# A nanobody against a DUF5615 domain-containing protein

The target is a DUF5615 domain-containing protein from Acidobacteriota.

Target sequence: MARLFFDEPLSEELCESVADIFPGSLHVRLLGHGGASDTAVWELARTHGCLLVSKDEDFHRLSVLRGAPPKFMWIRLGNCSTRDVDQLLRLRRDDIVTFDEQDEATVLELL

Starting nanobody, numbered sequentially like the target: QVQLVESGGGVVQAGGSLRLSCAASGSSFYILRMAWYRQAPGNVRRLVAAILSEDGLTNYEDSVRGRFTISRDNAENTVSLQMNSLKPEDTAIYYCNVIYRAIGIRGNYSSWGQGTQVTVSS

A model of the two together, with the target as the first chain:
């Protein structure tokens, strides 16, 4: 099953709000790694076998430089609430499941 | 939808050199990064060297730094790996990899070559 890894700027609430469709999803702060560098967040997502989720373009750059894993889900909503992110993840659930199950796409842009 | 064709592998004595080559082909794409990976028996596939298309920035695994050189032919969408001072531990299947965007599609994609065997004998 797809497991998501949420970067610090995204709400910790997302782990619970998507638990019915993406159970076992993680957040960097809930793992006790608040304030971690982008490189550390990248490595945490990799070692936990998760899809990295963030709005930060720096993770796109890391994806190009290092390649998958982890695969990167790039939230491109611009100004948005936690509710907007939750709704987007639900709307794109099937795309995210497909993205998780294959090794060709390395970045999925969500908007 | 990017296809990769690798060449240049083979058997060589320790201290010797080989040059690997990989050509990318396809329609309606542009390349973000080209790279070489290797996989020794019983091990995971690991990055050896990468080169970014935008600025030519290179990245090397520590064990090959100073011995291997990655380069790109901009006109031919070809990446090469010059491997000098080869050691038995360099023995592996070497895979070409690209990260690319297909025009009109939101996301990045990765494509792999079939692999080419490099064997370094003592």
């Amino acid at each position: 099953m797809a497991r998501l890894f949420f970067d610090e700027p995204l709400s910790e609430e997302l782990c619970e709000s998507v638990a019915d469709i993406f159970p076992g999803s993680l957040h960097v702060r809930l793992l006790g790694h608040g304030g971690a560098s982008d490189t550390a967040v990248w490595e945490l997502a990799r070692t936990h076998g998760c899809l990295l989720v963030s709005k930060d373009e720096d993770f796109h750059r890391l994806s190009v430089l290092r390649g998958a894993p982890p695969k990167f889900m790039w939230i491109r909503l611009g100004n948005c609430s936690t509710r907007d992110v939750d709704q987007l993840l639900r709307l794109r659930r099937d795309d995210i499941v497909t993205f998780d199950e294959q090794d060709e796409a390395t970045v999925l842009e969500l908007l | 939808q990017v296809q990769l064709v690798e060449s240049g592998g083979g058997v060589v004595q320790a201290g010797g050199s080989l040059r690997l080559s990989c050509a990318a082909s396809g329609s309606s794409f542009y390349i973000l990064r080209m790279a070489w990976y290797r996989q020794a028996p019983g091990n995971v596939r690991r990055l050896v060297a990468a080169i970014l298309s935008e600025d030519g920035l290179t990245n090397y695994e520590d064990s090959v730094r100073g011995r291997f050189t990655i380069s790109r032919d901009n006109a031919e969408n070809t990446v090469s790996l010059q491997m000098n001072s080869l050691k038995p531990e360099d023995t592996a299947i070497y895979y070409c990899n690209v990260i690319y965007r297909a025009i009109g599609i939101r996301g990045n994609y990765s494509s792999w070559g079939q692999g080419t065997q490099v064997t370094v004998s003592s």

All structures and outcomes here are computed, and none has been checked by experiment.

## CDR3 along the target's strand

Step 1 is N108T in CDR3, and the swap seems to hurt predicted binding. Threonine keeps everything asparagine had: backbone pairing with the target's strand at T106 and V107, packing on V107, and a hydrogen bond to its H60. The binder's G107 even gains a hydrogen bond to the target's E109, so the contacts don't explain the loss.

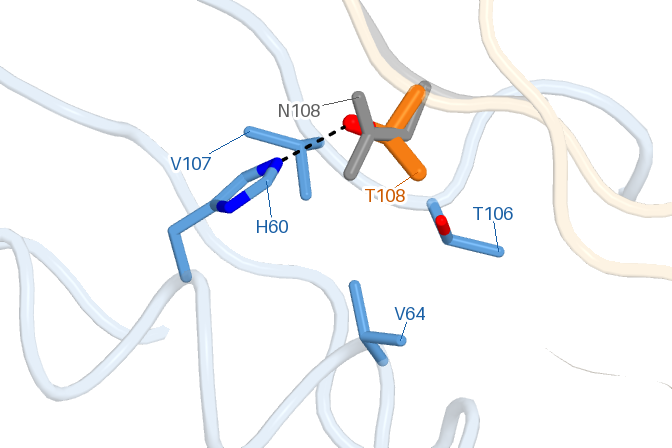
N108T beside the target's H60, V64, T106 and V107, with the old side chain gray, the new one orange and target residues blue. Here and below, any dashes link polar atoms that lie close in one sampled model; a bond that most other predictions lack is treated as absent in the text.

Step 2 combines L32W, A50E, G107A and Y109F. Relative to the parent, still the starting design, they weaken the predicted association. W32 adds the target's H60 to its contact with V64, F109 stays against the target's E104 and A105, and A107 only grazes the strand. E50 brings a charge near the target's hydrophobic L65, a possible cost, but no swap is isolated.

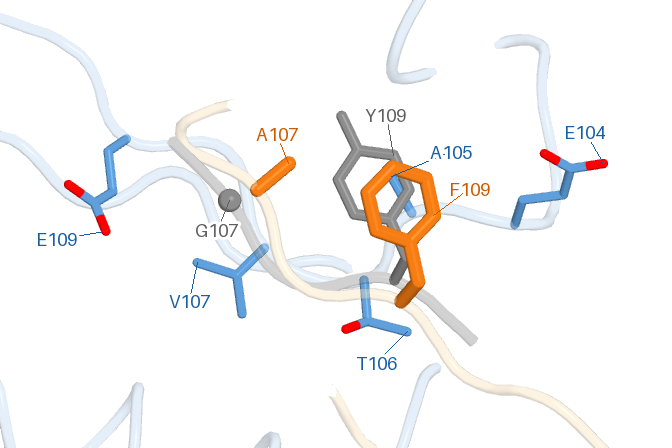
Y109F and G107A with the target's E104, A105, T106, V107 and E109.

## CDR1 and the target's helix

Step 3 pairs R33L with R101K, which sharply reduces predicted binding. In the parent, R33 of CDR1 lies on the target's helix at V64 and L65 and hydrogen-bonds to the L65 backbone, while R101 of CDR3 forms a salt bridge with the target's E109. Leucine cannot make that side-chain hydrogen bond, and lysine is shorter than arginine. Either could matter, but the variant has no reliable pose to inspect.

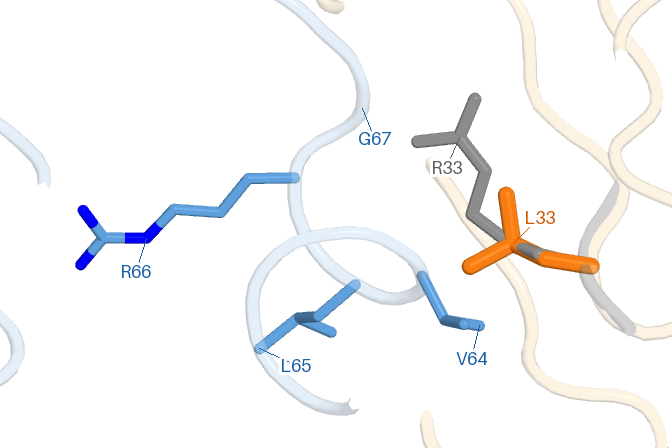
R33L laid onto the parent's pose, near the target's V64, L65, R66 and G67.

Step 4 makes R33N, L52G, I99L and Y109P, and the computed verdict is much weaker binding, again without a trustworthy pose. The parent's R33, L52 and I99 all rest on the target's V64. Glycine removes part of that cover, and proline could distort the CDR3 backbone where it follows the target's strand.

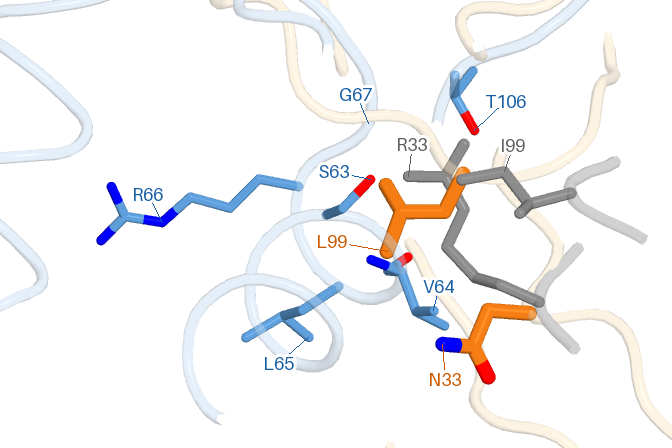
R33N and I99L laid onto the parent's pose, with the target's S63 to G67 and T106.

## CDR3 side chains and the neighbouring CDR1

Step 5 is G107L alone, and it seems to help predicted binding. Glycine only brushed the target's V107 and E109, whereas leucine settles against the target's F99 and L108. The binder's R106 also gains backbone pairing with E109. The likely benefit is that a hydrophobic patch is now covered, and this design becomes the parent.

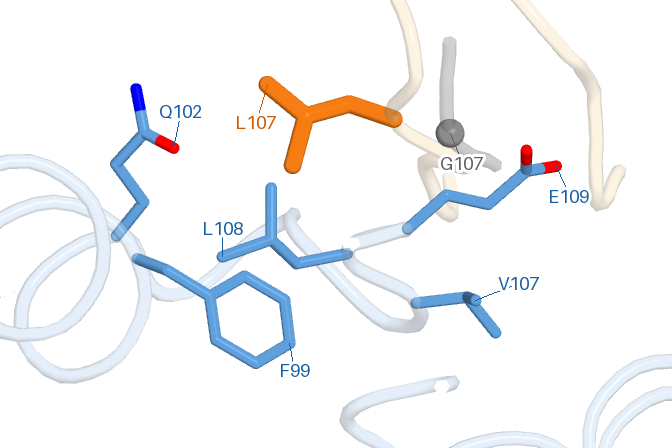
G107L with the target's F99, Q102, V107, L108 and E109.

Step 6 is L32F, which leaves the predicted association about the same as the parent's. The ring keeps the target's V64 and reaches H60, but the binder's R33 stops packing on the target's L65. The gain and loss may cancel, and leucine stays.

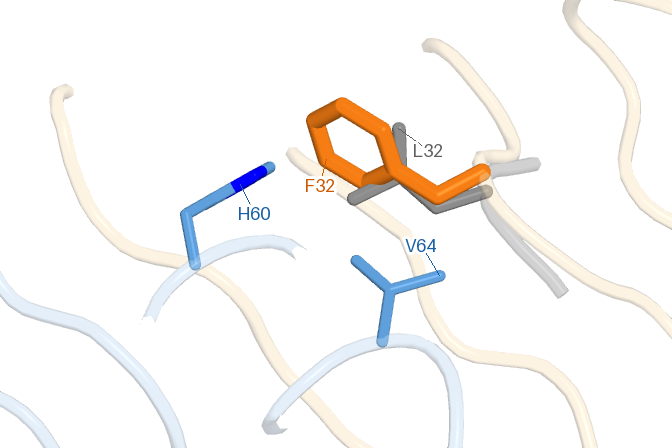
L32F beside the target's H60 and V64.

Step 7 brings R101S, R106W, N108D and S110A, which together greatly reduce predicted binding. Both arginines lose their salt bridges to the target's E109, although W106 still packs on E109 and L111. D108 and A110 keep their backbone pairing, but D108 drops another hydrogen bond to the target's T106. Removing positive charge and adding negative charge probably suits this acidic stretch poorly.

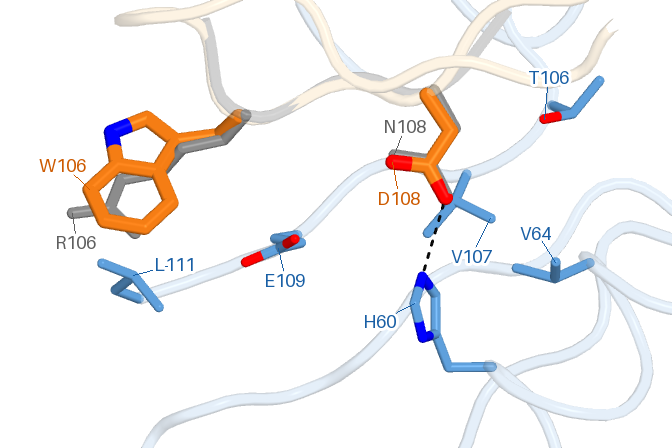
N108D and R106W with the target's H60, V64, T106, V107, E109 and L111.

Step 8 is L107I, and the prediction is for improved binding. Isoleucine holds on to the target's L108 but gives up F99, so added contact isn't the explanation. Its beta-branched side chain may favor the extended backbone used in strand pairing. I107 is carried forward.

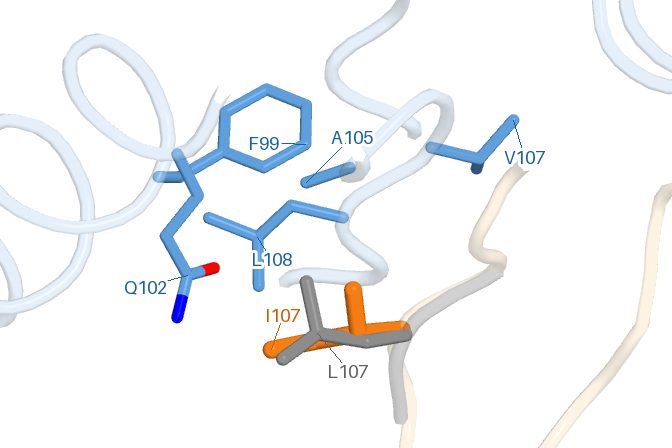
L107I with the target's F99, Q102, A105, V107 and L108.

Step 9 joins L57E and N108T, and the pair seems to hurt predicted binding. Neither leucine nor glutamate at CDR2 position 57 touches the target steadily. T108 keeps the strand pairing but loses the hydrogen bond to the target's H60. That may contribute, though in step 1 threonine fared worse even with that bond intact.

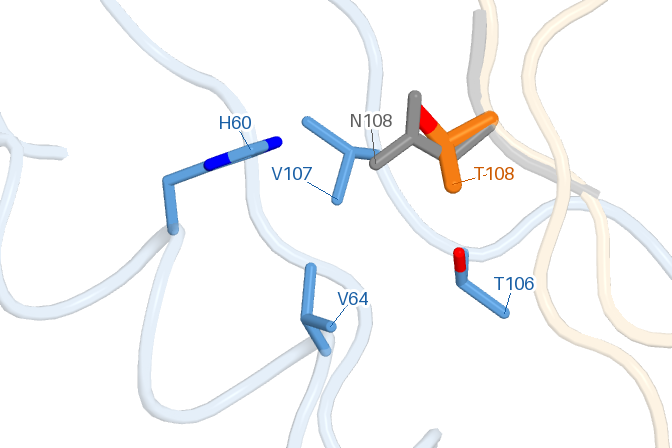
N108T with the target's H60, V64, T106 and V107.

## Around the target's H60 and V64

Step 10 makes R33G and N108Y, which strengthen the predicted association relative to the parent. G33 gives up arginine's hold on the helix, but other binder residues move in: L32 onto the target's H60, L47 onto R66 and A50 onto V64. Y108 keeps the strand pairing and trades its hydrogen bond to the target's H60 for packing and a hydrogen bond at E109, while the binder's R101 loses its salt bridge there.

Removing a long side chain may let the helix sit closer, though the swaps can't be credited separately. Both enter the parent.

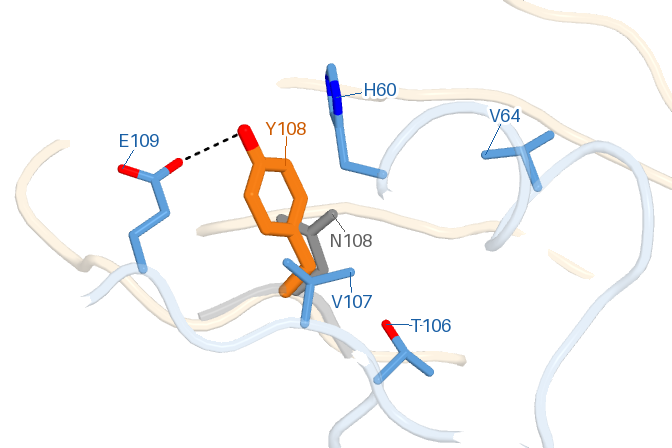
N108Y with the target's H60, V64, T106, V107 and E109.

Step 11 is I99Y, and in this binder it hardly alters predicted binding. Tyrosine packs on the target's V64 as isoleucine did, while the binder's L32 loses the target's H60 and V64, and its A50 loses V64. The larger ring may be making up for contacts it displaces. The parent keeps isoleucine.

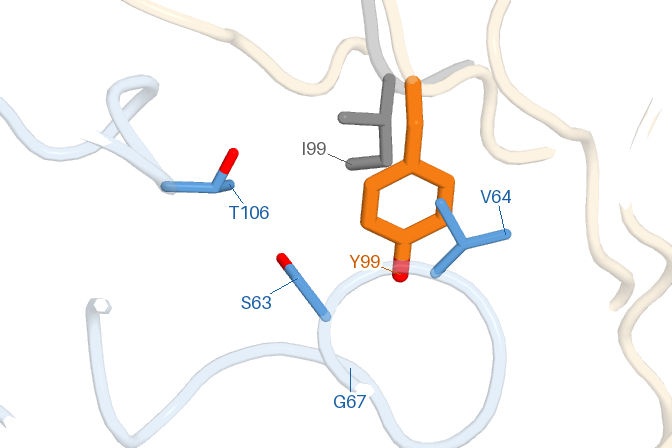
I99Y with the target's S63, V64, G67 and T106.

Step 12 is the reversal I107L, and computed binding is essentially unchanged. Leucine touches the target's F99 and A105 as well as L108, to no evident advantage. The preference for isoleucine in step 8 thus seems to depend on the surrounding design, but I107 stays.

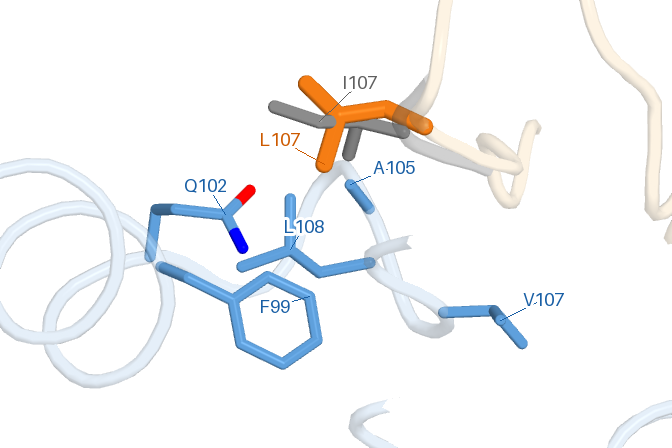
I107L with the target's F99, Q102, A105, V107 and L108.

Step 13 is L32Y, which seems to hurt predicted binding badly. Leucine lay against the target's H60 and V64, and with tyrosine no dependable pose emerges. Phenylalanine was tolerated in step 6, so size alone is a poor explanation. The hydroxyl may be hard to accommodate, or there may be less room since step 10.

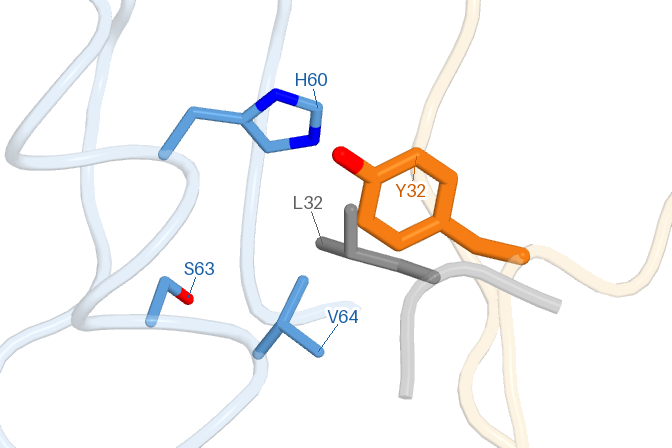
L32Y near the target's H60, S63 and V64.

## CDR2 on the helix, CDR3 on the strand

Step 14 combines L32I, E54K, N59L and Y108K, and the predicted association falls far below the parent's, with no settled pose. E54K puts a positive charge near the target's R61. N59L removes the amide that hydrogen-bonded to the target's L65 backbone, and Y108K removes the ring lying on its V107 and E109. Any of these, or the reshaping at position 32, could be responsible.

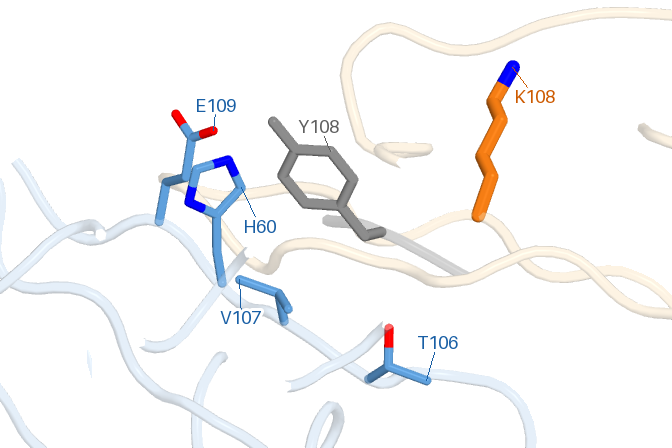
Y108K laid onto the parent's pose, with the target's H60, T106, V107 and E109.

Step 15 makes L57E, I99Y, I105V and Y108T, and in this binder they boost predicted binding. E57 keeps leucine's packing on the target's L65 and adds a salt bridge to R61, which the binder's E54 now also engages. Y99 spans the target's V64 and T106, linking helix and strand. T108 retains the strand pairing but leaves the target's E109, and V105, like isoleucine before it, has no steady contact. The binder's I107 gains the target's A105, while its L32 and A50 lose V64.

L57E and T108 fared worse together in step 9, when position 57 did not touch the target, and I99Y alone was neutral. The charge pairing at R61 plausibly pays only once CDR2 is within reach. All four swaps are carried forward.

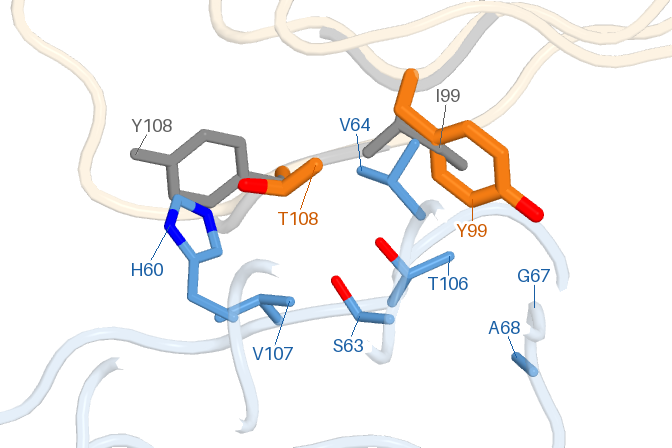
Y108T and I99Y with the target's H60, S63, V64, G67, A68, T106 and V107.

Step 16 pairs A50G with R106Y, and the computed call is weaker binding. Without alanine's methyl group, position 50 scarcely reaches the target's L65. Y106 keeps the backbone pairing with the target's E109 and packs on E109 and L111, but removes a positive charge near that glutamate. Either loss could account for the drop.

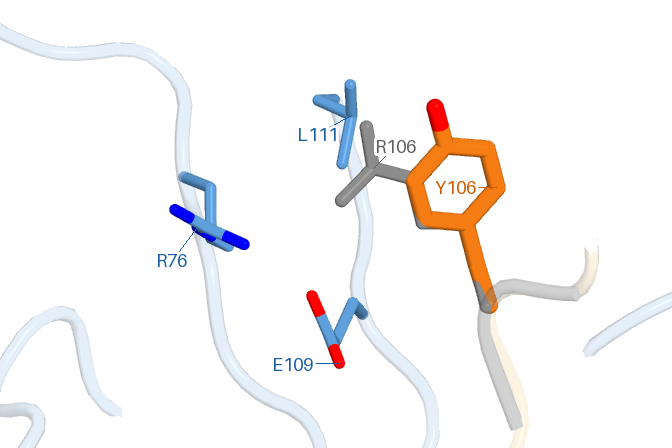
R106Y with the target's R76, E109 and L111.

Step 17 brings A50F, E57Y, R101Y and Y109N, which seem to do great harm to predicted binding. No pose can be trusted, so the clues come from the parent. The swaps remove salt bridges to the target's R61 and E109, take a ring off its E104 and A105, and may crowd its L65, where alanine was enough to make contact.

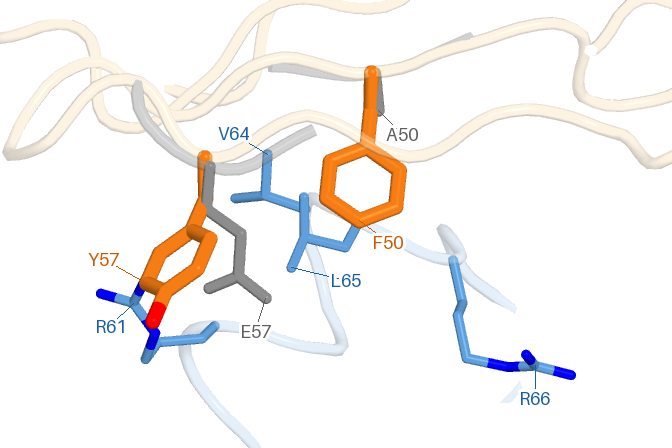
E57Y and A50F laid onto the parent's pose, near the target's R61, V64, L65 and R66.

Step 18 is G33R with Y99G, and relative to the parent the predicted association is much weaker. The restored arginine packs on the target's V64 and hydrogen-bonds to its backbone, but G99 has no steady contact where tyrosine covered V64 and T106. The binder's L32 shifts from the target's H60 to V64, its A50 and E57 come off L65, and its Y37 finds the R66 backbone. The helix appears to sit differently, and the new contacts evidently don't compensate.

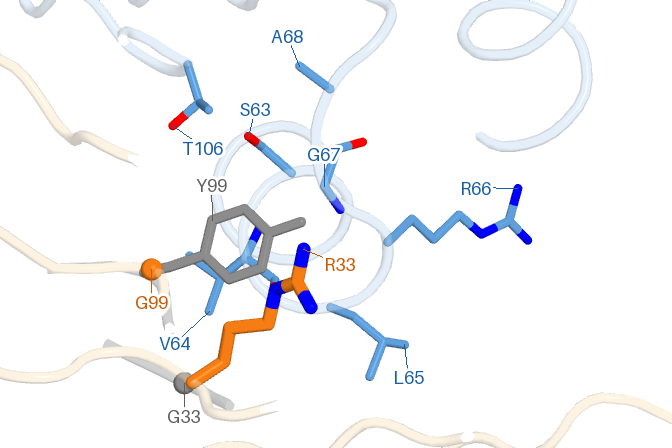
G33R and Y99G with the target's S63 to A68 and T106.

Step 19 makes L32K and I107F, which reduce predicted binding. K32 still packs on the target's H60. F107 keeps the target's L108 and exchanges A105 for T98 and F99. The ring may fit less well than an aliphatic chain, or lysine's charge may be unwelcome, but the contacts don't settle it.

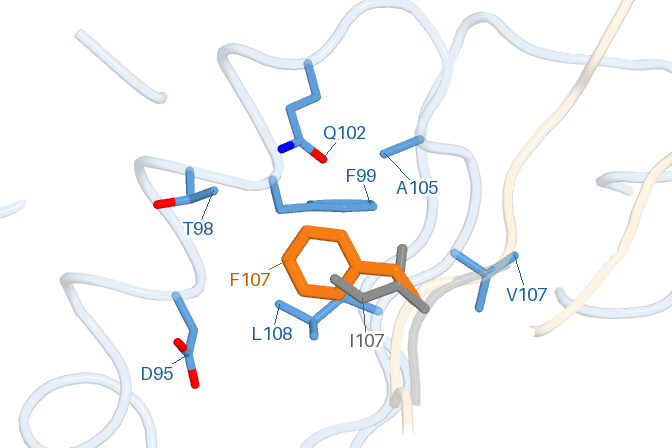
I107F with the target's T98, F99, A105, V107 and L108.

## The whole interface

The best design is that of step 15, predicted to bind far better than the start and with a confidently modelled interface. It carries R33G, L57E, I99Y, I105V, G107I and N108T.

Its sequence: QVQLVESGGGVVQAGGSLRLSCAASGSSFYILGMAWYRQAPGNVRRLVAAILSEDGETNYEDSVRGRFTISRDNAENTVSLQMNSLKPEDTAIYYCNVYYRAIGVRITYSSWGQGTQVTVSS

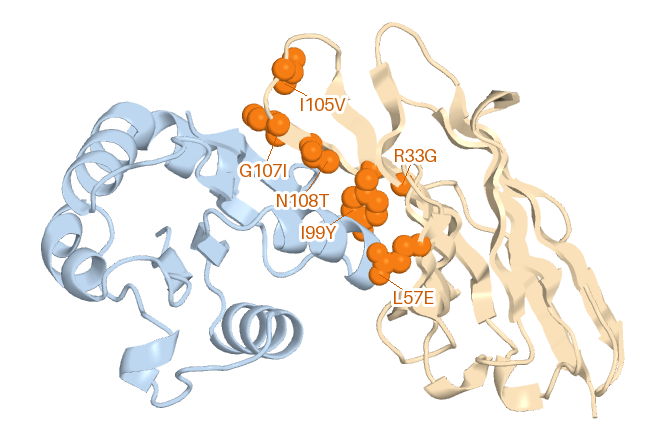
The final complex, with the target pale blue, the binder pale orange and side chains that differ from the start as orange spheres.

Along the target's strand and flanking loops, the predictions favor an extended CDR3 whose backbone at positions 106, 108 and 110 pairs with the target's E109, T106, V107 and E104. Binder position 107 does best with isoleucine or leucine against the target's L108, the clearest gain from a single swap. The preferred side chain at binder position 108 depends on context. The best design also keeps R101 and R106 near the target's E109, and Y109 over its E104 and A105.

On the helix, the predictions favor hydrophobic cover for the target's V64 and L65, supplied by the binder's A50, L52 and Y99, with room left by G33. The binder's N59 hydrogen-bonds to the target's L65 backbone, its L32 rests on H60, and its acidic E54, D55 and E57 pair with R61.

The clearest thing to avoid is tyrosine at binder position 32. On the weaker evidence of combined swaps, the predictions also disfavor glycine at binder positions 52 or 99, a bulky or charged residue at 50, proline at 109, positive charge facing the target's R61, and stripping the arginines from around its E109.